Designing a nanobody against a Saprospirales plasmid stabilization protein

A glutamate projected from a helix in the middle of the modelled site on this target, a plasmid stabilization protein from Saprospirales. Near it lay a nonpolar patch and the exposed edge of a strand.

Target sequence: MEPTYQIVLSSGAQQNLRDIYDYLHDHVSLETAEHVKEGLEAAIARLSQSPEANGLLKGHSSSIVYRRVLKWSYRIIFTIEEKQLIVVVIRVDNQKMSPSSLENLP

Starting nanobody: QVQLVESGGGLVRPGGSLRLSCAASGSIPNLYSMGWYRQAPGKQRELVARINKFGVATYADSVKGRFTISRDNAKNAVYLQMNSLKPEDTAVYYCNAAKRWRGTTQYWGQGTQVTVSS

Modelled complex:
């Protein structure tokens, strides 16, 4: 019997998804923007089951345990609040972003 | 066409709890998101919490850790469990539903009063 986690997007992650969508809508197509957004949302939703099975995020100095899931070229960064059964998605970015993108992790 | 019916508001002491419920009538399947907004006198309406059809939630910073949103897709219903209530939470709470992530089609309830006062 495995617990189900509630998935919460931080305000930063919500803005990341909006920025990804807007970029694709403006520079590729509506169809691509919707496809990518739905794929990212589905990947995020799957974190409700066994989120701890996903790999640790490397390359940061915080004592907080961050994990990540990859979907296409995107990286979904999250934490787990195990006592509350909550997964908090902190960031959604492109895997090829500069090292500075990790500086603002809580 | 779609009607949102809220319930569960009321008067509660600081530190208390309330659970708001909202059900959509009118047979609109596939609502993308449902959620709650609130408006206190003299203030703009603000998002409290929203949950999409995949179960992914977003909260205002002021309610994180105290409020929990949940959704029953089969019933087209959304719930807001409000714990550790503060006088600052006093407002009219409005149920909201959006048919699509982007677009103009949104539905609003009539609002339910939540008052947190000693």
């Amino acid at each position: 019997m495995e617990p189900t986690y509630q998935i919460v997007l931080s305000s930063g992650a919500q803005q990341n998804l909006r920025d990804i969508y807007d970029y694709l809508h403006d520079h590729v197509s509506l169809e691509t923007a919707e496809h990518v957004k739905e794929g990212l949302e589905a990947a995020i939703a799957r974190l409700s089951q066994s989120p701890e099975a996903n790999g640790l995020l490397k390359g940061h100095s915080s004592s907080i345990v961050y994990r990540r899931v990859l979907k296409w070229s995107y990286r979904i960064i999250f934490t787990i609040e195990e006592k509350q059964l909550i997964v908090v998605v902190i960031r959604v970015d492109n895997q090829k972003m500069s090292p500075s993108s990790l500086e603002n992790l809580p | 066409q779609v009607q949102l019916v809220e319930s569960g508001g009321g008067l509660v002491r600081p530190g208390g709890s309330l659970r708001l419920s909202c059900a959509a009538s009118g047979s609109i399947p596939n609502l993308y998101s449902m959620g709650w907004y609130r408006q206190a006198p003299g203030k703009q309406r603000e998002l409290v919490a929203r949950i999409n059809k995949f179960g992914v939630a977003t909260y205002a910073d002021s309610v994180k850790g105290r409020f929990t949103i949940s959704r029953d897709n089969a019933k087209n219903a959304v719930y807001l469990q409000m714990n550790s209530l503060k006088p600052e939470d006093t407002a009219v709470y409005y149920c909201n539903a959006a048919k699509r992530w982007r677009g103009t089609t949104q539905y609003w309830g009539q609002g339910t009063q939540v008052t947190v006062s000693s």

Residues were numbered sequentially along each chain, without an antibody scheme. That glutamate, target Glu41, initially met binder Tyr32 in CDR1 and Phe54 in CDR2. CDR2 also paired with the target strand, while CDR3 reached target Tyr21. All structures, and all verdicts on binding, were computed rather than measured. Each design was compared with its parent sequence, the best one so far.

1. With lysine in place of Phe54, the binder likely ranked below the parent sequence. The phenyl ring had rested against target Glu41, and the variant could not be placed reliably. Although lysine offered an opposite charge, it was perhaps a poor substitute for nonpolar contact with the glutamate's carbon chain.

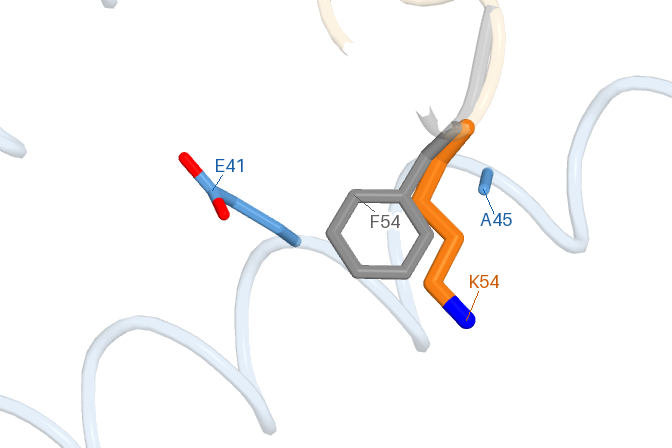
Lysine (orange) in place of binder Phe54 (gray), with target Glu41 and Ala45 (blue). Throughout, dashed lines are the polar contacts of just the one model drawn; the text follows the consensus of the predictions, so the two can differ.

2. Bearing leucine in place of Arg102, the binder was predicted to bind less strongly. This CDR3 arginine had lain against target Tyr21 and formed a salt bridge with target Asp22. Losing that charge pair may have mattered in this parent, but no dependable model of the new complex emerged.

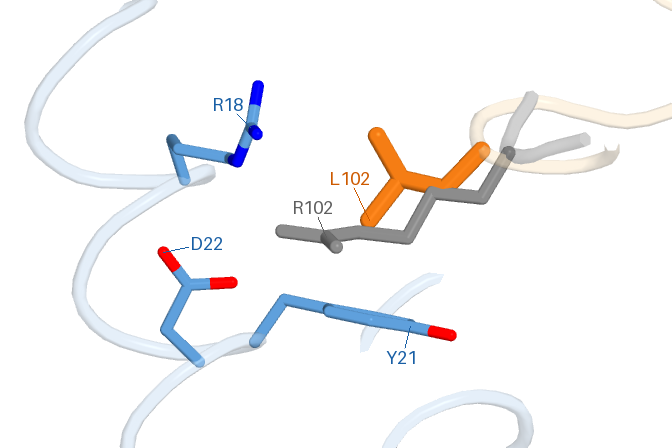
Leucine in place of binder Arg102, with target Arg18, Tyr21 and Asp22.

3. The modelled grip loosened with aspartate in place of Asn52. The CDR2 asparagine had only grazed target Glu41. The variant's position on the target was uncertain, though repulsion between neighboring carboxylates offered a plausible explanation.

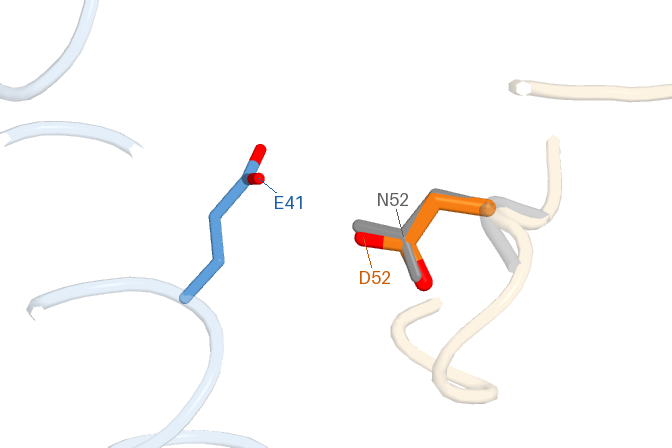
Aspartate in place of binder Asn52, overlaid on the earlier pose beside target Glu41.

4. For the design with leucine in place of Ala57, binding was computed to be stronger, and it became the parent sequence. Position 57 kept its backbone hydrogen bonds to target Ile7 and Leu9, while the larger side chain reached target Val8. Binder Asn52 gained a hydrogen bond to target Glu41. These gains apparently outweighed the loss of hydrogen bonds from binder Tyr59 and Ile69 to target Gln6.

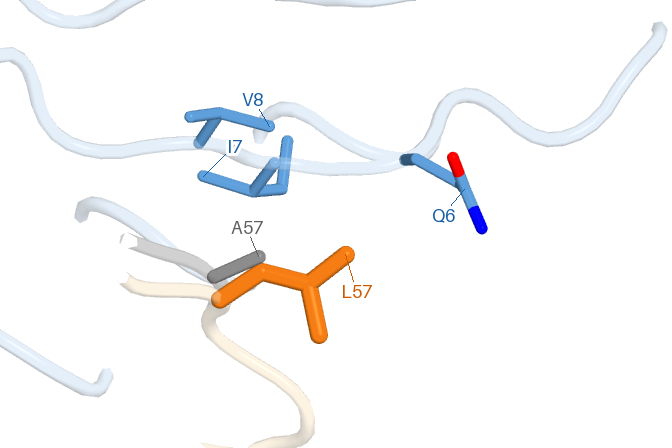
Leucine in place of binder Ala57, with target Gln6, Ile7 and Val8.

5. Predicted binding strength seemed far higher with isoleucine in place of Val56, and the change was carried forward. Valine had touched target Ile7, Leu9, Ile44 and Ala45; isoleucine kept the first three and met Glu41 instead of Ala45. One extra carbon, with the branch near the backbone preserved, probably filled the nonpolar space between strand and helix more closely.

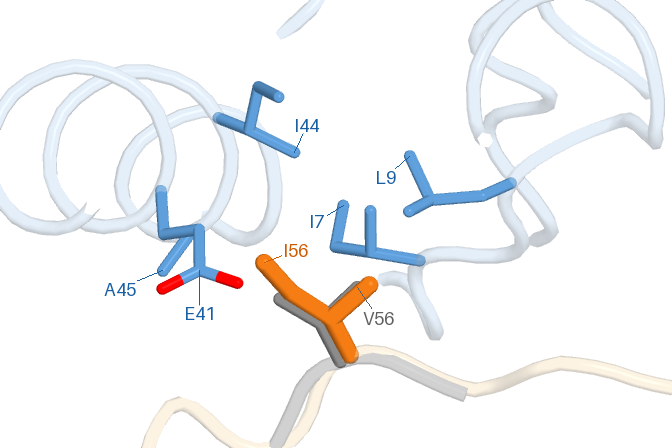
Isoleucine in place of binder Val56, with target Ile7, Leu9, Glu41, Ile44 and Ala45.

6. With threonine in place of Asn52, the binder was expected to rank below the parent sequence. The hydrogen bond to target Glu41 disappeared, perhaps because threonine's hydroxyl lacked the reach of asparagine's amide. Binder Phe54 also lost touch with target Glu38, while binder Trp101 picked up target Leu17.

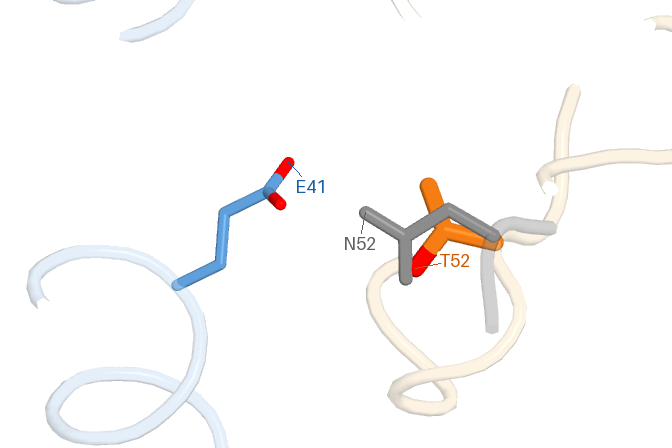
Threonine in place of binder Asn52, with target Glu41.

7. Bearing serine in place of Pro29, threonine in place of Arg50, leucine in place of Phe54 and methionine in place of Trp101, the binder was predicted to bind more strongly. All four changes were kept. Positions 29 and 50 made no lasting target contact before or after. Leucine stayed on target Glu41 but traded Glu38 and Ala42 for Ala45. The flexible methionine retained target Tyr21 and Lys37, left Arg18, and added Glu34 and Glu38. Elsewhere, binder Thr58 reached target Leu9 and binder Arg102 engaged target His25, while binder Asn52 lost its hydrogen bond. No single change could be credited.

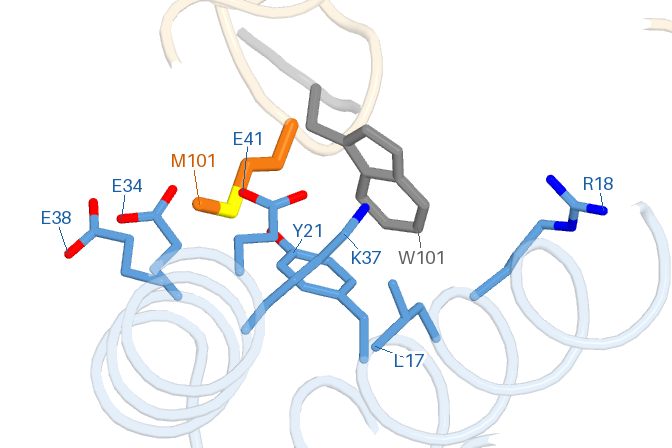
Methionine in place of binder Trp101, with target Arg18, Tyr21, Glu34, Lys37 and Glu38.

8. With lysine in place of Arg102, the modelled grip neither tightened nor loosened appreciably, so the parent sequence stood. Lysine still leaned on target Tyr21 but lacked arginine's hydrogen bond to target His25 and its salt bridge, by now with target Asp26. Those polar contacts apparently added little in this parent.

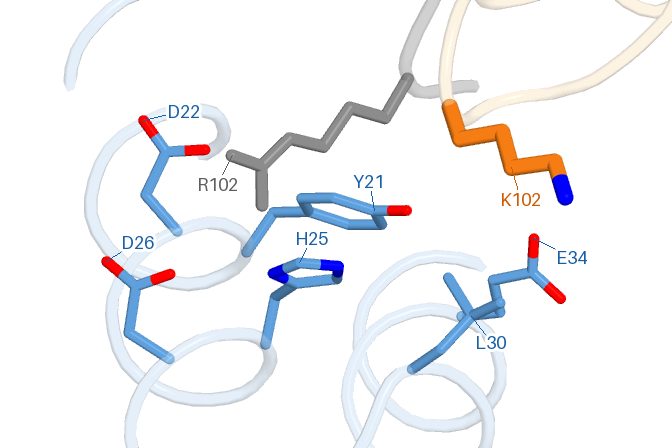
Lysine in place of binder Arg102, with target Tyr21, His25 and Asp26.

9. For the design with arginine in place of Ile56, computed binding was far weaker. Isoleucine had nestled among target Ile7, Leu9, Glu41 and Ile44, whereas the variant found no convincing placement. A long, charged side chain was presumably costly to bury in this mostly nonpolar patch.

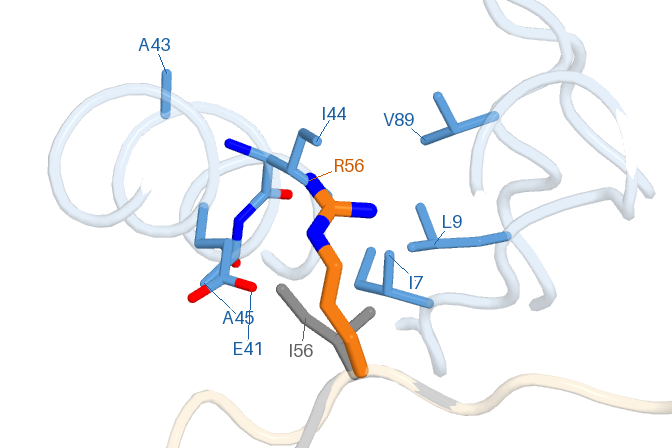
Arginine in place of binder Ile56, overlaid on the earlier pose with target Ile7, Leu9, Glu41 and Ile44.

10. Predicted binding strength with isoleucine in place of Leu57 seemed level with the parent sequence, and leucine stayed. Both isomers touched target Gln6 and Val8 and made the same backbone hydrogen bonds, suggesting that branching mattered little here.

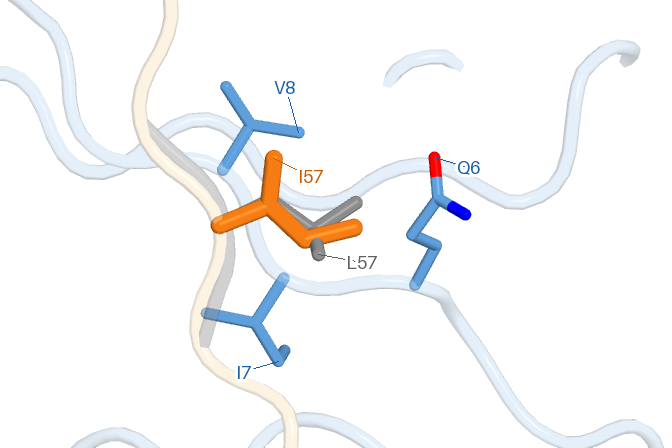
Isoleucine in place of binder Leu57, with target Gln6, Ile7 and Val8.

11. With methionine in place of both Leu54 and Ile56, lysine in place of Arg100 and leucine in place of Arg102, the binder likely ranked far below the parent sequence. Position 54 kept its contacts, and position 100 its salt bridge to target Glu34. However, binder Met56 missed target Leu9, and binder Leu102 retained only target Tyr21. Binder Tyr59 and Met101 lost target Val8 and Glu34, respectively. A poorer fit of unbranched methionine at 56 may have contributed, but it was not tested alone.

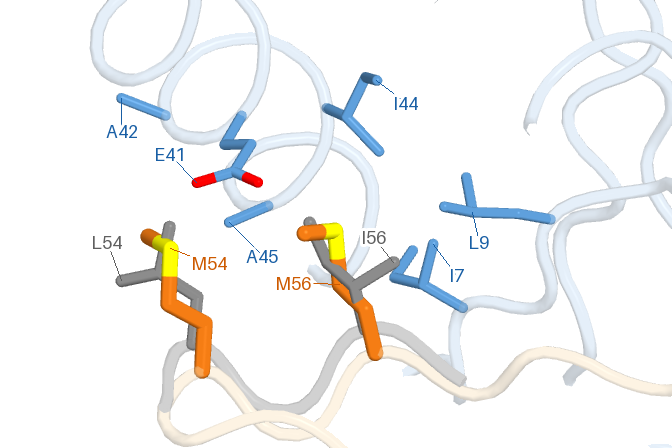
Methionines in place of binder Ile56 and Leu54, with target Ile7, Leu9, Glu41, Ile44 and Ala45.

12. Bearing leucine in place of Tyr32, tyrosine in place of Leu54, leucine in place of Ile56 and serine in place of Arg100, the binder was predicted to bind less strongly. Position 32 lost its hydrogen bond to target Glu41, position 100 lost its salt bridge, and binder Met101 withdrew from target Glu34 and Glu38. Binder Leu56 still covered the nonpolar patch, and target Glu38 gained a hydrogen bond from binder Tyr54 and a salt bridge from binder Lys53. These additions apparently did not compensate.

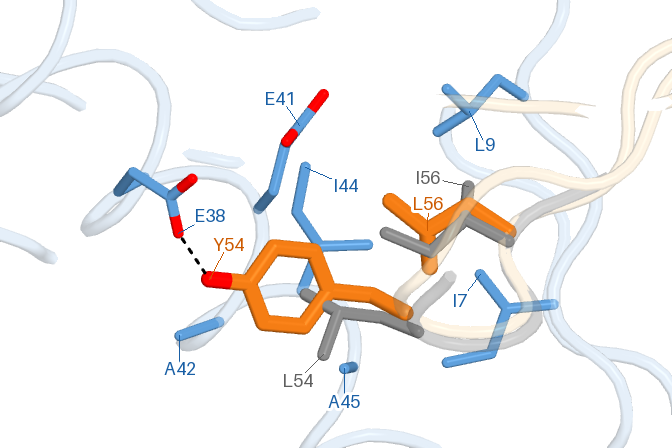
Leucine in place of binder Ile56 and tyrosine in place of Leu54, with target Ile7, Leu9, Glu38 and Glu41.

13. The modelled grip loosened greatly with glutamine in place of Ile56. No trustworthy bound arrangement replaced isoleucine's contacts with target Ile7, Leu9, Glu41 and Ile44. Since neutral glutamine fared much as arginine had, burying a polar group seemed costly here even without a charge.

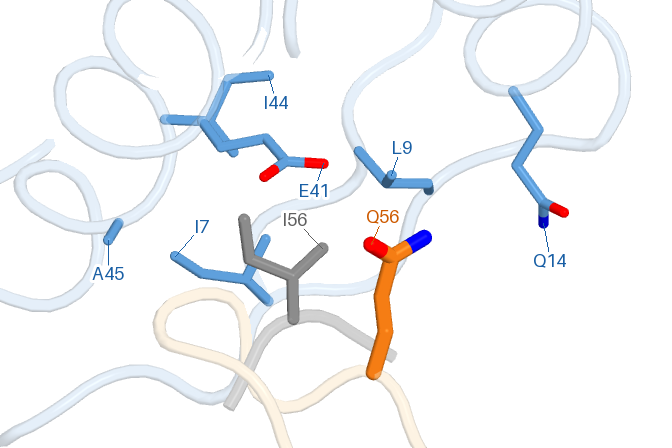
Glutamine in place of binder Ile56, with target Ile7, Leu9, Glu41 and Ile44.

14. For the design with leucine in place of Tyr32 and lysine in place of Gly55, computed binding was weaker. Leucine, having no hydroxyl, gave up the hydrogen bond to target Glu41 and merely brushed target Lys37. Position 55 still skimmed target Ile7, and binder Met101 again lost target Glu34 and Glu38. The resemblance to design 12 pointed toward the missing tyrosine, although neither design isolated it.

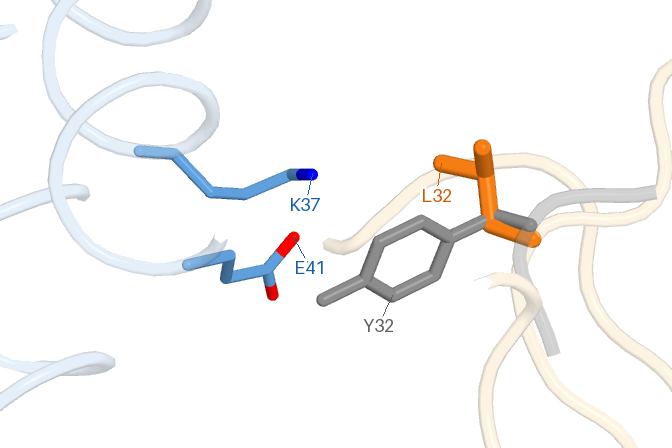
Leucine in place of binder Tyr32, with target Lys37 and Glu41.

15. Predicted binding strength seemed about unchanged with glutamine in place of Arg100, and arginine was retained. The salt bridge to target Glu34 vanished without replacement. Such pairs often contribute little when water can solvate both charges, which may have applied here.

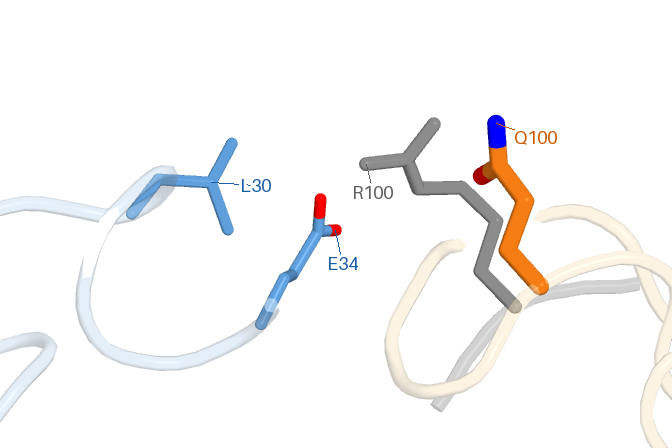
Glutamine in place of binder Arg100, with target Leu30 and Glu34.

16. With glycine in place of Leu54 and asparagine in place of Leu57, the binder was expected to rank below the parent sequence. Glycine left target Glu41 and scarcely reached Ala45. Asparagine preserved the backbone pairing and the contact with target Val8, but lost Gln6. Binder Arg100 also lost its salt bridge. Reduced nonpolar coverage at either changed position was a plausible cause.

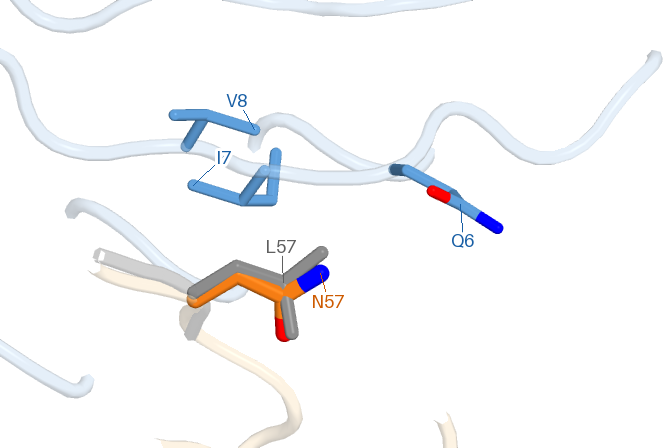
Asparagine in place of binder Leu57, with target Gln6, Ile7 and Val8.

17. Bearing valine in place of Tyr32, glycine in place of Leu57, leucine in place of Arg100 and lysine in place of Arg102, the binder was predicted to bind far less strongly. It sat differently: binder Val32 met target Val8, binder Leu100 met target Ser10 and Val88, and binder Lys102 had no consistent partner. The backbone pairing at 57 was gone. Flexible glycine may have destabilized that pairing, but the four effects could not be separated.

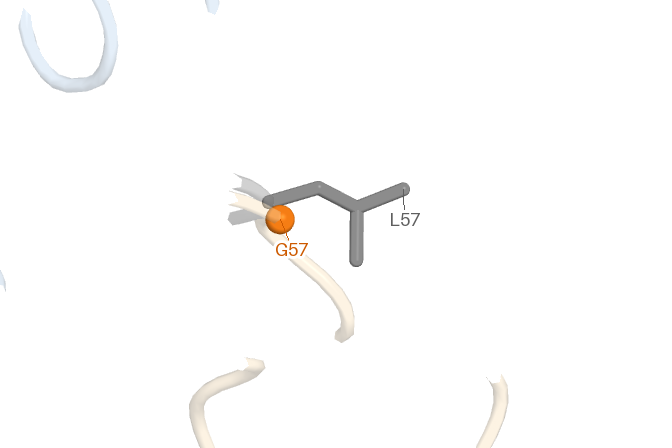
Glycine in place of binder Leu57, with the old binder overlaid on the new pose and no target residue near enough to draw.

18. With histidine in place of Asn52 and asparagine in place of Arg102, the modelled grip tightened, and both changes were kept. Where asparagine had only grazed target Glu41, histidine lay against it and formed a hydrogen bond. Binder Asn102 gave up the bonds to target His25 and Asp26 and lightly brushed Tyr21, Leu30 and Glu34. Binder Leu54 left target Glu41, and binder Arg100 lost its salt bridge. The contacts suggested a benefit from histidine, though neither change was tried alone.

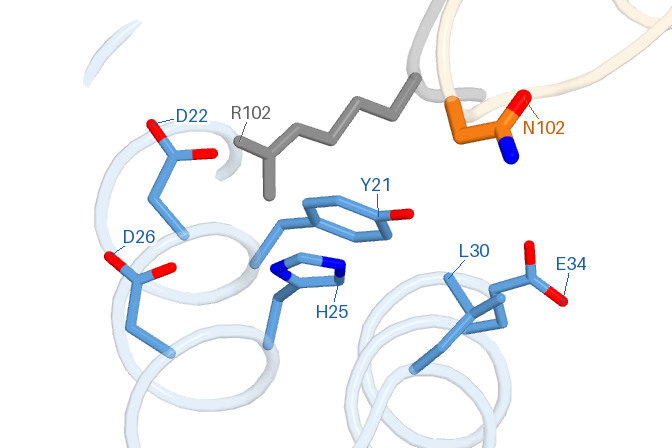
Asparagine in place of binder Arg102, with target Tyr21, His25, Asp26, Leu30 and Glu34.

Design 18 was the best overall, predicted to bind far better than the starting nanobody through a confidently modelled interface. It carried Ser29, Thr50, His52, Leu54, Ile56, Leu57, Met101 and Asn102.

Final sequence: QVQLVESGGGLVRPGGSLRLSCAASGSISNLYSMGWYRQAPGKQRELVATIHKLGILTYADSVKGRFTISRDNAKNAVYLQMNSLKPEDTAVYYCNAAKRMNGTTQYWGQGTQVTVSS

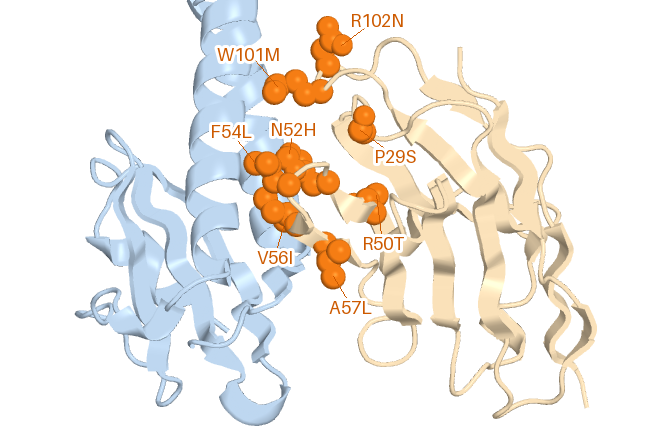
The final complex, with the target pale blue, the binder pale orange and side chains that differ from the start as orange spheres.

The predictions favored a binder anchored through CDR2. Binder position 56 was best served by isoleucine, fitted against target Ile7, Leu9 and Ile44. Position 57 suited leucine or isoleucine, covering target Val8 while its backbone paired with the strand. Around target Glu41, the preferred design offered hydrogen-bonding rings, binder Tyr32 and His52. It also placed nonpolar Leu54 on target Ala45 and Met101 near target Tyr21 and Lys37, although support for these four residues came from combined changes.

Salt bridges from binder positions 100 and 102 appeared dispensable in the later parents. The predictions disfavored aspartate or threonine at 52, lysine at 54, combinations that removed Tyr32 and, most sharply among single changes, a polar or charged side chain at 56.